Our target is the twitching motility protein PilT from Bacillota, possibly a single domain of it: MIKIIYGAKGSGKTKKIIEMANDSIAKELGDIVFIADTSRYIHEIKYQIRFTNTKESNIKSEDGFIGFIQGMQEANYDIRLFFIDGLARMIGKSIAEMKSCFDRLIQISNKTEATFVLTISEDYEKLPDFIKQFIDKKD

We start from this antibody Fv: VH: QVQLVQSGAEVKKPGASVKVSCKASGYNFTLYDIHWVRQAPGQGLEWMGYIRTFSGSTKYNEKFRGKATMTSDTSASTAYMELSSLRSDDTAVYYCARLDDLLTYFDYWGQGTTVTVSS VL: DIVMTQSPSTLSASVGDRVTITCKASQDIVNVLAWYQQKPGKAPKLLISDASTLQSGVPSRFSGSGSGTEFTLTISSLQPDDFATYFCQQKRKLPYTFGQGTKLEIK

In silico complex, binder last:
């Protein structure tokens, strides 16, 4: 399953995804991975969550990102939950240019039943249609 | 508004099967798992299992494995539960309820479907 | 399976009373516990999530507390609408399990 936390820059998405990650420790039976493009807030993430900074791992492409996820799953088949903050910054592309990356995440999620929670720095109206399918708009 | 509307009451003979439907509206169906919960007359609630609506994968309470089959039709925003080889002790109210897989609780429930199995 | 045990099974009380219902888990469930209210012929209604978080639209006279293996639901001043059956539920481990219920009756 894919879940999106969206909103303009400064709307509190990073705080929300950190809170969701920490709260999920008690609820998740499998392992939890947090992927970000910075270590600035690593002290806010509980030690039970495996934190990865993609700049330190030199991950800069969609293929690199997908390969990294697949590599982690081959090493640990119990990963059920991924929290991903800053994907567009990681790759250097807009989310609108990343449909094939999300199609690959869907395939991984279907095969492994892992859930991917991602932040996207855009208002709902500006989101691509392939992203809107993962969002439950209240109005 | 979020709504789960279940199919109507069923009266069945032992050995028959029944298929209960749960139609979702007011939200994106594939964002939430559909769980099934039964309540026998005068008894408590029993969790039966779930279907993950976006992938079609299922997880069953072992007690109901082989008794219940859970499916979904994403184009119709509808989940189904089929009960096979009905017995009199399958007489119960069957509820569907939705769950986000990051939540720990059922926030919206169907109205329930009464299945009566009598000889 | 994690066994959820509620007490009392039946509770008689009057309008205005303070009542407490307890729920014990056979294993540590941290705070992964919900409380539901069920009226005759109706589906359960979520009252409390994560042991203590009051759901939107639920009156403030309802409160929940506890962690680990022992949890309580408290109604500070009973109203006529509160006479119902109450269930706790854990979602810490599969299969998800409910307590047997506490029927709250008018005295």
């Amino acid at each position: 399953m894919i879940k999106i936390i969206y909103g303009a820059k400064g709307s509190g998405k990073t705080k929300k995804i950190i809170e969701m990650a920490n709260d999920s420790i008690a609820k998740e039976l499998g392992d939890i991975v947090f992927i970000a493009d910075t270590s600035r807030y690593i002290h806010e993430i509980k030690y039970q969550i495996r934190f990865t900074n993609t700049k330190e791992s030199n991950i800069k492409s969609e293929d690199g990102f997908i390969g990294f996820i697949q590599g982690m799953q081959e090493a640990n088949y119990d990963i059920r939950l991924f929290f991903i903050d800053g994907l567009a910054r990681m790759i250097g592309k807009s989310i609108a240019e990343m449909k094939s990356c999300f199609d690959r995440l869907i395939q991984i999620s279907n095969k492994t039943e892992a859930t991917f929670v991602l932040t996207i720095s855009e208002d709902y109206e500006k989101l691509p249609d392939f992203i809107k399918q993962f969002i439950d708009k209240k109005d | 508004q979020v709504q789960l509307v279940q199919s109507g009451a069923e009266v069945k003979k032992p050995g028959a099967s029944v298929k209960v439907s749960c139609k979702a509206s007011g939200y994106n169906f594939t964002l939430y798992d559909i769980h099934w919960v039964r309540q026998a007359p005068g008894q408590g609630l029993e969790w039966m299992g779930y279907i993950r609506t976006f992938s079609g994968s299922t997880k069953y309470n072992e007690k109901f494995r082989g008794k219940a089959t859970m499916t979904s039709d994403t184009s119709a925003s509808t989940a189904y539960m089929e009960l096979s080889s009905l017995r009199s002790d399958d007489t119960a109210v069957y509820y569907c309820a939705r769950l986000d897989d990051l939540l720990t609780y059922f926030d919206y429930w169907g109205q329930g479907t009464t299945v009566t199995v009598s000889s | 399976d994690i066994v959820m045990t509620q007490s009392p099974s039946t509770l008689s009380a009057s309008v205005g009373d303070r009542v407490t219902i307890t729920c014990k888990a056979s294993q540590d469930i941290v705070n992964v516990l919900a409380w539901y209210q069920q009226k005759p012929g109706k589906a359960p209604k979520l009252l409390i999530s994560d042991a203590s978080t009051l759901q939107s639209g639920v009156p403030s006279r309802f409160s929940g507390s506890g962690s680990g293996t022992e949890f309580t639901l408290t109604i500070s001043s009973l109203q006529p609408d509160d006479f119902a059956t109450y269930f706790c539920q854990q979602k810490r481990k599969l299969p998800y399990t409910f307590g047997q219920g506490t029927k709250l009756e008018i005295k």

The site spans strand residues such as M1, K3, L81 and T115, a helix carrying A26 and K27, a patch around N110 and E113, and the stretch from Q133 to D136. Target residues have no prefix, while H: and L: mark the antibody's heavy and light chains, each numbered sequentially. All structures and binding outcomes here are computed by a model, not measured. Each trial mutates the best design so far, the incumbent, and is compared with it.

## Trial 1: H:L102E

We begin in CDR-H3, where H:L102 rests against K3 and L81. H:L102E swaps it for a glutamate. Predicted binding is greatly reduced, and we keep the starting design. The variant cannot be placed reliably on the target, plausibly because a carboxylate is costly to bury beside the nonpolar L81, even with a lysine nearby.

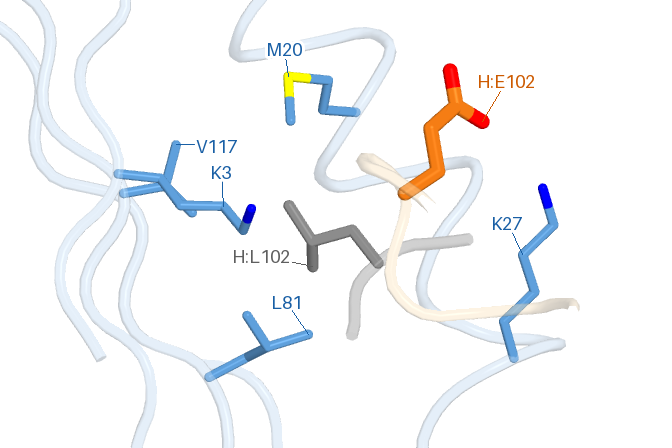
H:L102E near K3, L81 and V117, with the old side chain gray, the new one orange and target residues blue. Here and below, any dashes link polar atoms that lie close in one sampled model; the text counts only contacts that most of the models share.

## Trial 2: H:D100F and L:D50E

H:D100F replaces an aspartate that forms a salt bridge with K3, and L:D50E lengthens a CDR-L2 residue that grazes K27. The pair is predicted to bind more weakly and is dropped. H:F100 lies against K3 and hydrogen-bonds to it through its own backbone, while L:E50 forms a salt bridge with K27. Losses elsewhere may outweigh these gains: H:N28 loses its bond to D136, H:D101 its bond to T115, and H:L102 its packing against K3.

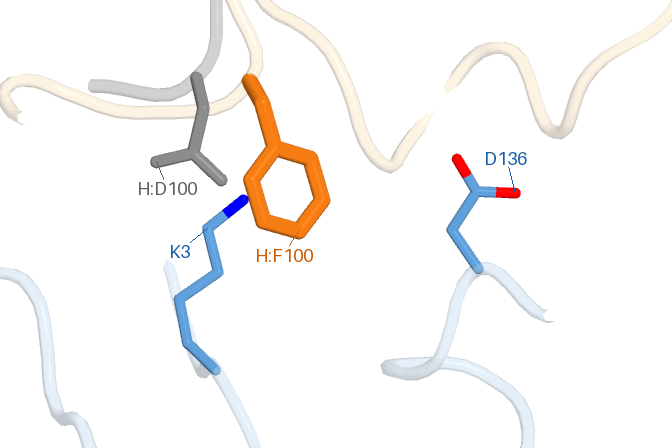
H:D100F beside K3 and D136.

## Trial 3: H:N28D

In CDR-H1, H:N28 hydrogen-bonds to the backbone of Q133, and its own backbone bonds to D136. H:N28D turns its amide into a carboxylate. This is a far poorer predicted binder, so the asparagine stays. No dependable bound structure emerges. Aspartate cannot donate a side-chain hydrogen bond to a backbone carbonyl, and it may also repel D136.

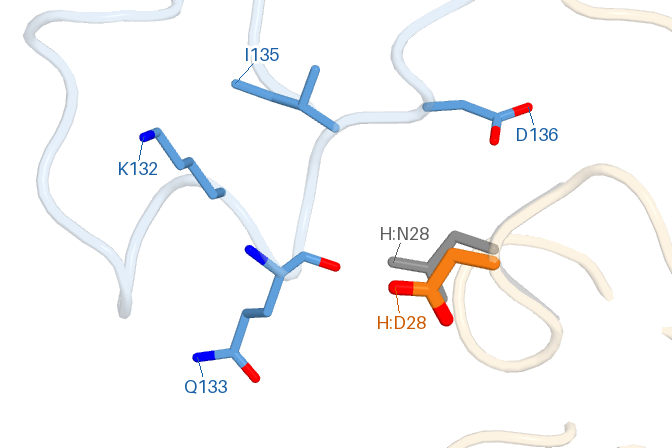
H:N28D, overlaid on the earlier design's pose, with Q133, I135 and D136.

## Trial 4: H:D100G and L:V32I

H:D100G removes a side chain that pairs with K3, and L:V32I enlarges a CDR-L1 valine lying against A26 and K27. Predicted binding is essentially unchanged, and the incumbent stays. L:I32 keeps the same partners, H:G100 makes no lasting contact, and H:D101 loses its bond to T115. Meanwhile H:L102 reaches M20, and H:L103 settles against S24 and K27. That added packing may offset the lost polar contacts.

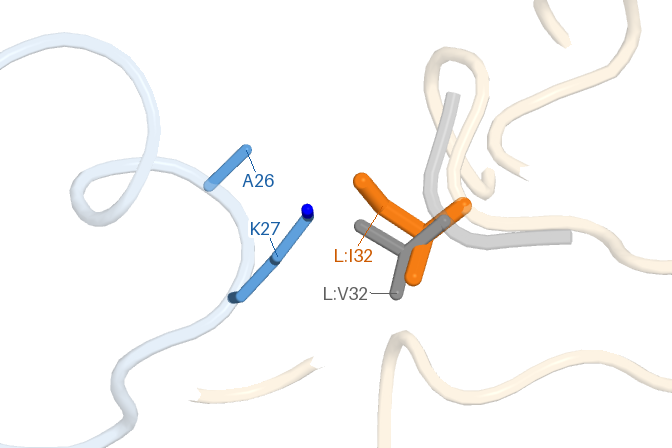
L:V32I next to A26 and K27.

## Trial 5: L:N31Q

L:N31, also in CDR-L1, only brushes A26. L:N31Q extends it by one methylene. The mutation is predicted to diminish binding sharply, and we leave it behind. The variant has no trustworthy placement on the target, and the asparagine's faint contact does not explain so large an effect.

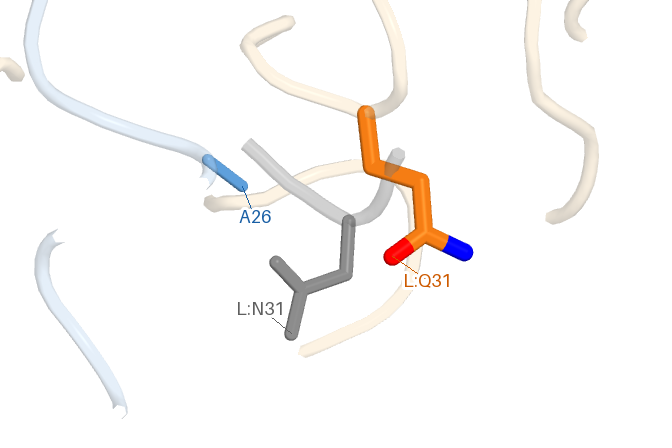
L:N31Q beside A26.

## Trial 6: H:N28H and H:D100S

H:N28H changes the residue bonded to Q133 and D136, while H:D100S changes a salt-bridge partner of K3. The variant is predicted to bind worse, so neither is kept. H:H28 bonds to the backbone of I135 instead, H:S100 has no stable partner, and the bond from H:D101 to T115 goes. New packing by H:L103 on S24 and K27, and by L:L94 on L29, apparently falls short of compensating. We cannot tell which mutation costs more.

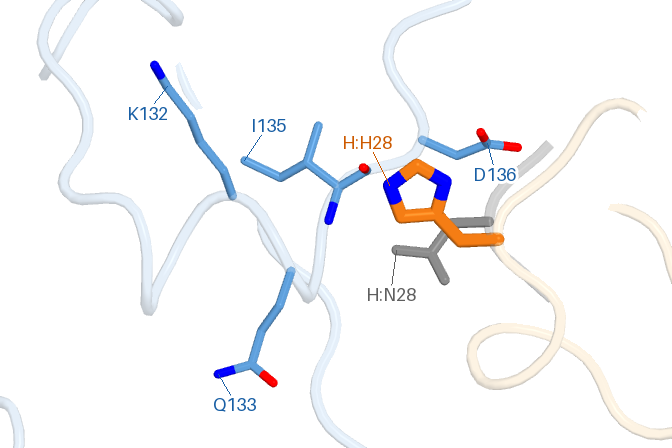
H:N28H among K132, Q133, I135 and D136.

## Trial 7: H:T30Y and H:D101S

H:T30Y puts a ring where threonine skims M1 and Q133. H:D101S replaces an aspartate that pairs with K3 and hydrogen-bonds to T115. Predicted binding is about the same, and we stay with the incumbent. H:Y30 leans on Q133 and bonds to its backbone, whereas H:S101 makes only glancing contacts. A gain at one position may be cancelling a loss at the other.

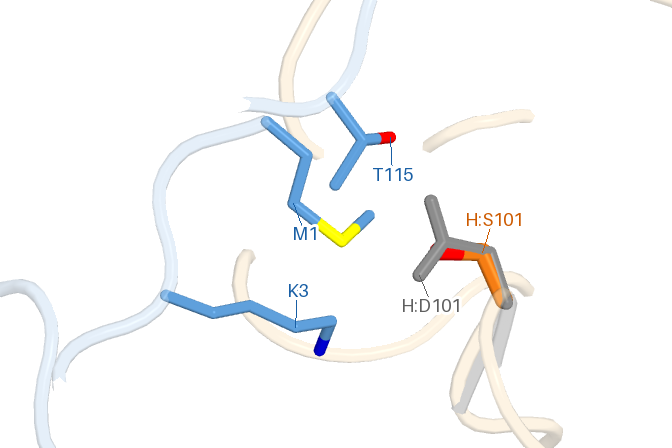
H:D101S with M1, K3 and T115.

## Trial 8: H:T30I and H:T104V

Now two threonines change. H:T30I alters the one that skims M1 and Q133, and H:T104V the CDR-H3 one that rests on K27. Predicted binding is greatly improved, and this becomes the incumbent. The contacts offer little explanation, since both positions touch the target as before. Each mutation keeps a beta-branched shape and removes a hydroxyl, which may make burial cheaper, but the credit belongs to the pair.

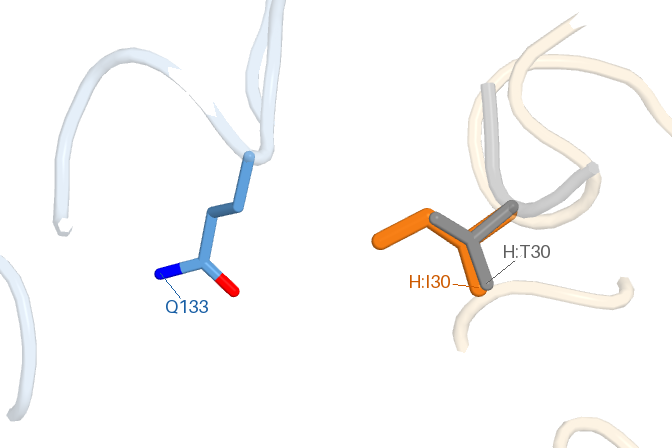
H:T30I near Q133.

## Trial 9: H:R52N and H:D100Q

H:R52N shortens a CDR-H2 arginine that lies against M1 and holds E113 by a salt bridge and a hydrogen bond to its backbone. H:D100Q neutralizes an aspartate paired with K3. The result is predicted to bind far more weakly and is discarded. We get no reliable complex to inspect. Since the H:D100 side chain was dispensable in trial 4, the arginine is a reasonable suspect, though nothing isolates it.

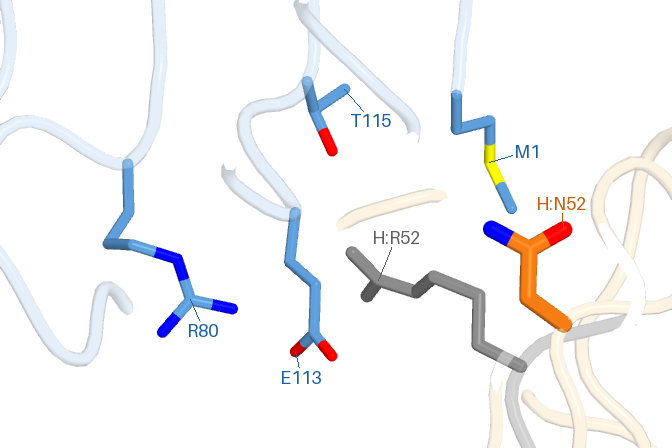
H:R52N with M1, R80, E113 and T115.

## Trial 10: L:N31Y

We return to the asparagine that brushes A26, this time with L:N31Y. The variant is predicted to bind more tightly and takes over as incumbent. L:Y31 now sits against A26. Alanine's small side chain probably leaves room for a flat ring to lie along the helix, a fit that the flexible glutamine of trial 5 may not offer.

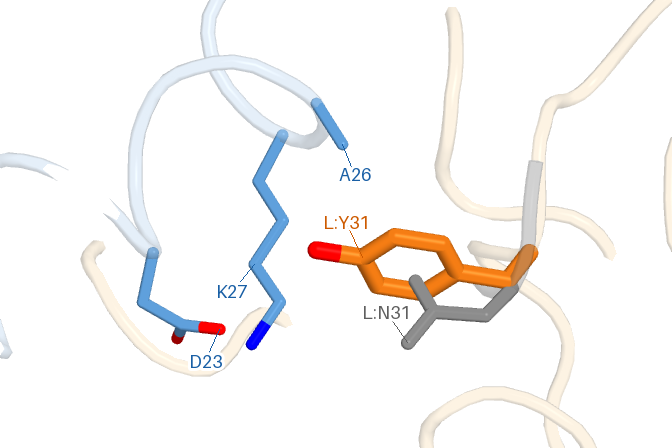
L:N31Y beside D23, A26 and K27.

## Trial 11: H:Y50K

H:Y50, in CDR-H2, has no persistent contact with the target. H:Y50K makes it a lysine. Predicted binding is strongly reduced, so we keep the tyrosine. The new positive charge sits close to R80, and H:F54 loses its contact with I2. Repulsion is a likely cause, and removing the ring may also unsettle the loop.

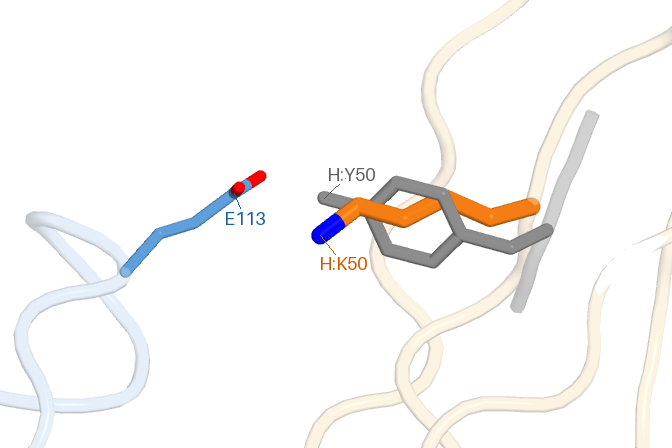
H:Y50K shown with E113.

## Trial 12: H:Y32K and H:S55A

H:Y32K replaces a CDR-H1 tyrosine at the fringe of M1 and D136, and H:S55A trims a CDR-H2 serine resting on N110. Together they make a much poorer predicted binder, and the incumbent stands. H:A55 still meets N110, and H:K32 grazes M1. However, the hydrogen bonds from H:N28 to I135 and from H:L31 to K3 disappear, as does the packing of H:F54 on I2. This suggests that the loops shift, through either mutation or both.

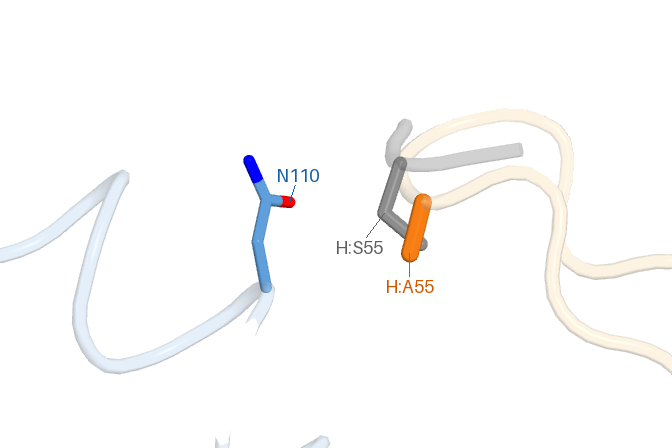
H:S55A next to N110.

## Trial 13: H:D33E

H:D33 touches M1 only lightly, and H:D33E lengthens it while keeping the charge. Predicted binding is effectively unchanged, so the mutation is not adopted. H:E33 remains at the edge of M1. H:F54 loses its packing on M1 and I2, and the contacts do not tell us why that carries no clear penalty.

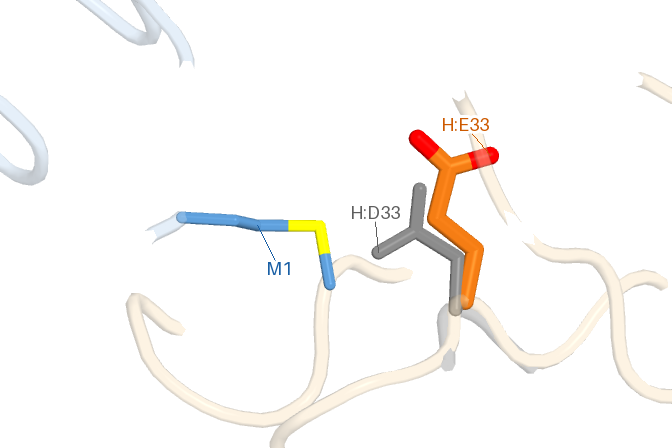
H:D33E near M1.

## Trial 14: L:Y31F

L:Y31F removes the hydroxyl from the tyrosine lying against A26. The variant is predicted to bind worse, and the tyrosine stays. The ring still meets A26, now joined by L:R92, while H:N28 loses its bond to the backbone of I135. The hydroxyl seems to matter, perhaps for solvation or ring position, although we see no hydrogen bond from it to the target.

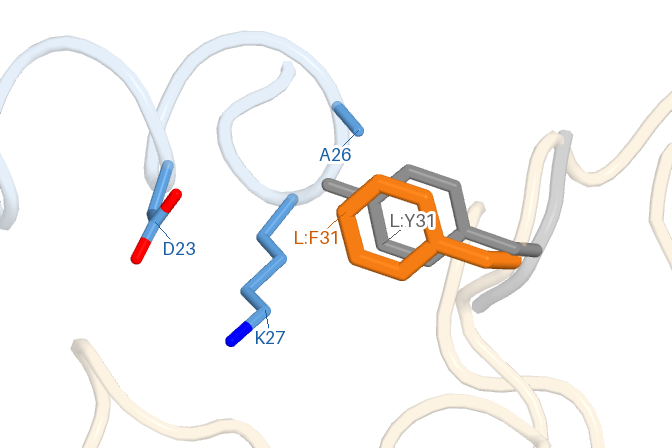
L:Y31F with D23, A26 and K27.

## Trial 15: H:D101V and L:K91L

H:D101V replaces the aspartate that engages K3 and T115, and L:K91L replaces a CDR-L3 lysine with no regular target contact. The pair is predicted to boost binding, giving us a new incumbent. H:V101 nestles against M1, while L:L91 still has no stable target partner. The backbone of H:L103 gains a hydrogen bond to K27, and H:R52 is no longer close to the like-charged R80. Nonpolar packing and eased repulsion may outweigh the lost salt bridge, but we cannot separate the two mutations.

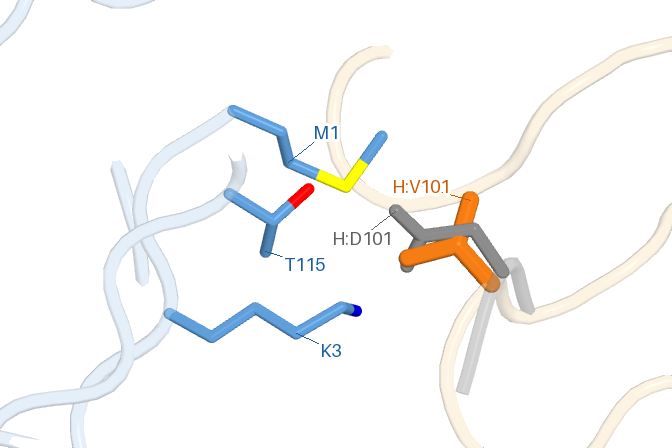
H:D101V among M1, K3 and T115.

## Trial 16: H:I30L and H:V104D

H:I30L moves the branch of a side chain that skims M1 and Q133, and H:V104D puts an acid where valine rests on K27. Predicted binding is reduced, and neither mutation is kept. H:D104 lies against K27 without forming a salt bridge, while L:D50 loses its salt bridge to that lysine and L:V32 its packing there. The backbone of H:V101 gains a bond to K27, and L:R92 moves from L29 to E28. The acid may disturb the arrangement around K27, though H:I30L could also contribute.

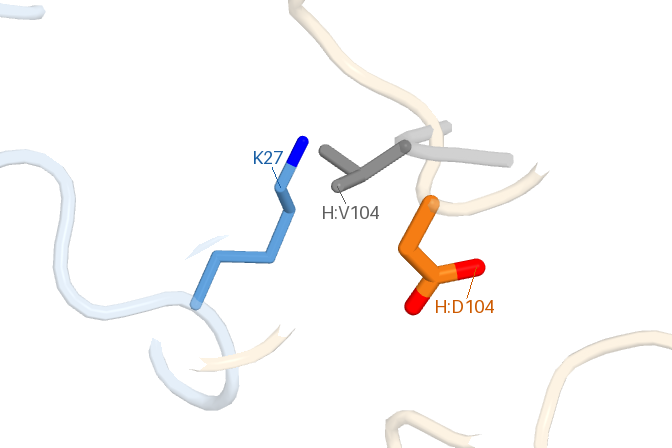
H:V104D beside K27.

## The resulting design

The best design is that of trial 15, carrying H:T30I, H:D101V, H:T104V, L:N31Y and L:K91L. It has a confidently modelled interface and is predicted to bind far more tightly than the start.

Here is its sequence: VH: QVQLVQSGAEVKKPGASVKVSCKASGYNFILYDIHWVRQAPGQGLEWMGYIRTFSGSTKYNEKFRGKATMTSDTSASTAYMELSSLRSDDTAVYYCARLDVLLVYFDYWGQGTTVTVSS VL: DIVMTQSPSTLSASVGDRVTITCKASQDIVYVLAWYQQKPGKAPKLLISDASTLQSGVPSRFSGSGSGTEFTLTISSLQPDDFATYFCQQLRKLPYTFGQGTKLEIK

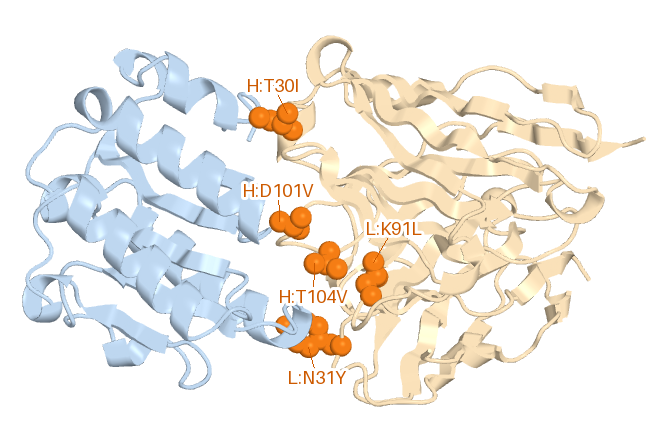
The whole final complex, with the target pale blue, the binder pale orange and side chains that differ from the start as orange spheres.

So what does this target want? At the strands, the predictions favor nonpolar side chains: H:L102 against K3, L81 and V117, H:V101 against M1, and H:F54 among M1, I2, I106 and F134. Along the helix, they favor a tyrosine, L:Y31, over A26, with L:V32 and H:V104 flanking K27 and L:D50 pairing with its charge. H:I30 and L:L91 are favored only as members of pairs.

Around this packing, the predictions favor specific polar partners. The amide of H:N28 bonds to the backbone of Q133 and I135, next to H:L31, which covers F134 through D136. H:R52, H:S55 and H:S57 hold E113. H:D100 pairs with K3, although its loss can apparently be offset.

They argue against acids in place of H:L102, H:N28 and probably H:V104, against a lysine replacing H:Y50 near R80, and against glutamine or phenylalanine in place of L:Y31. In these models, a lysine on the target does not always call for another acid, because its long hydrocarbon stem also offers a surface for packing.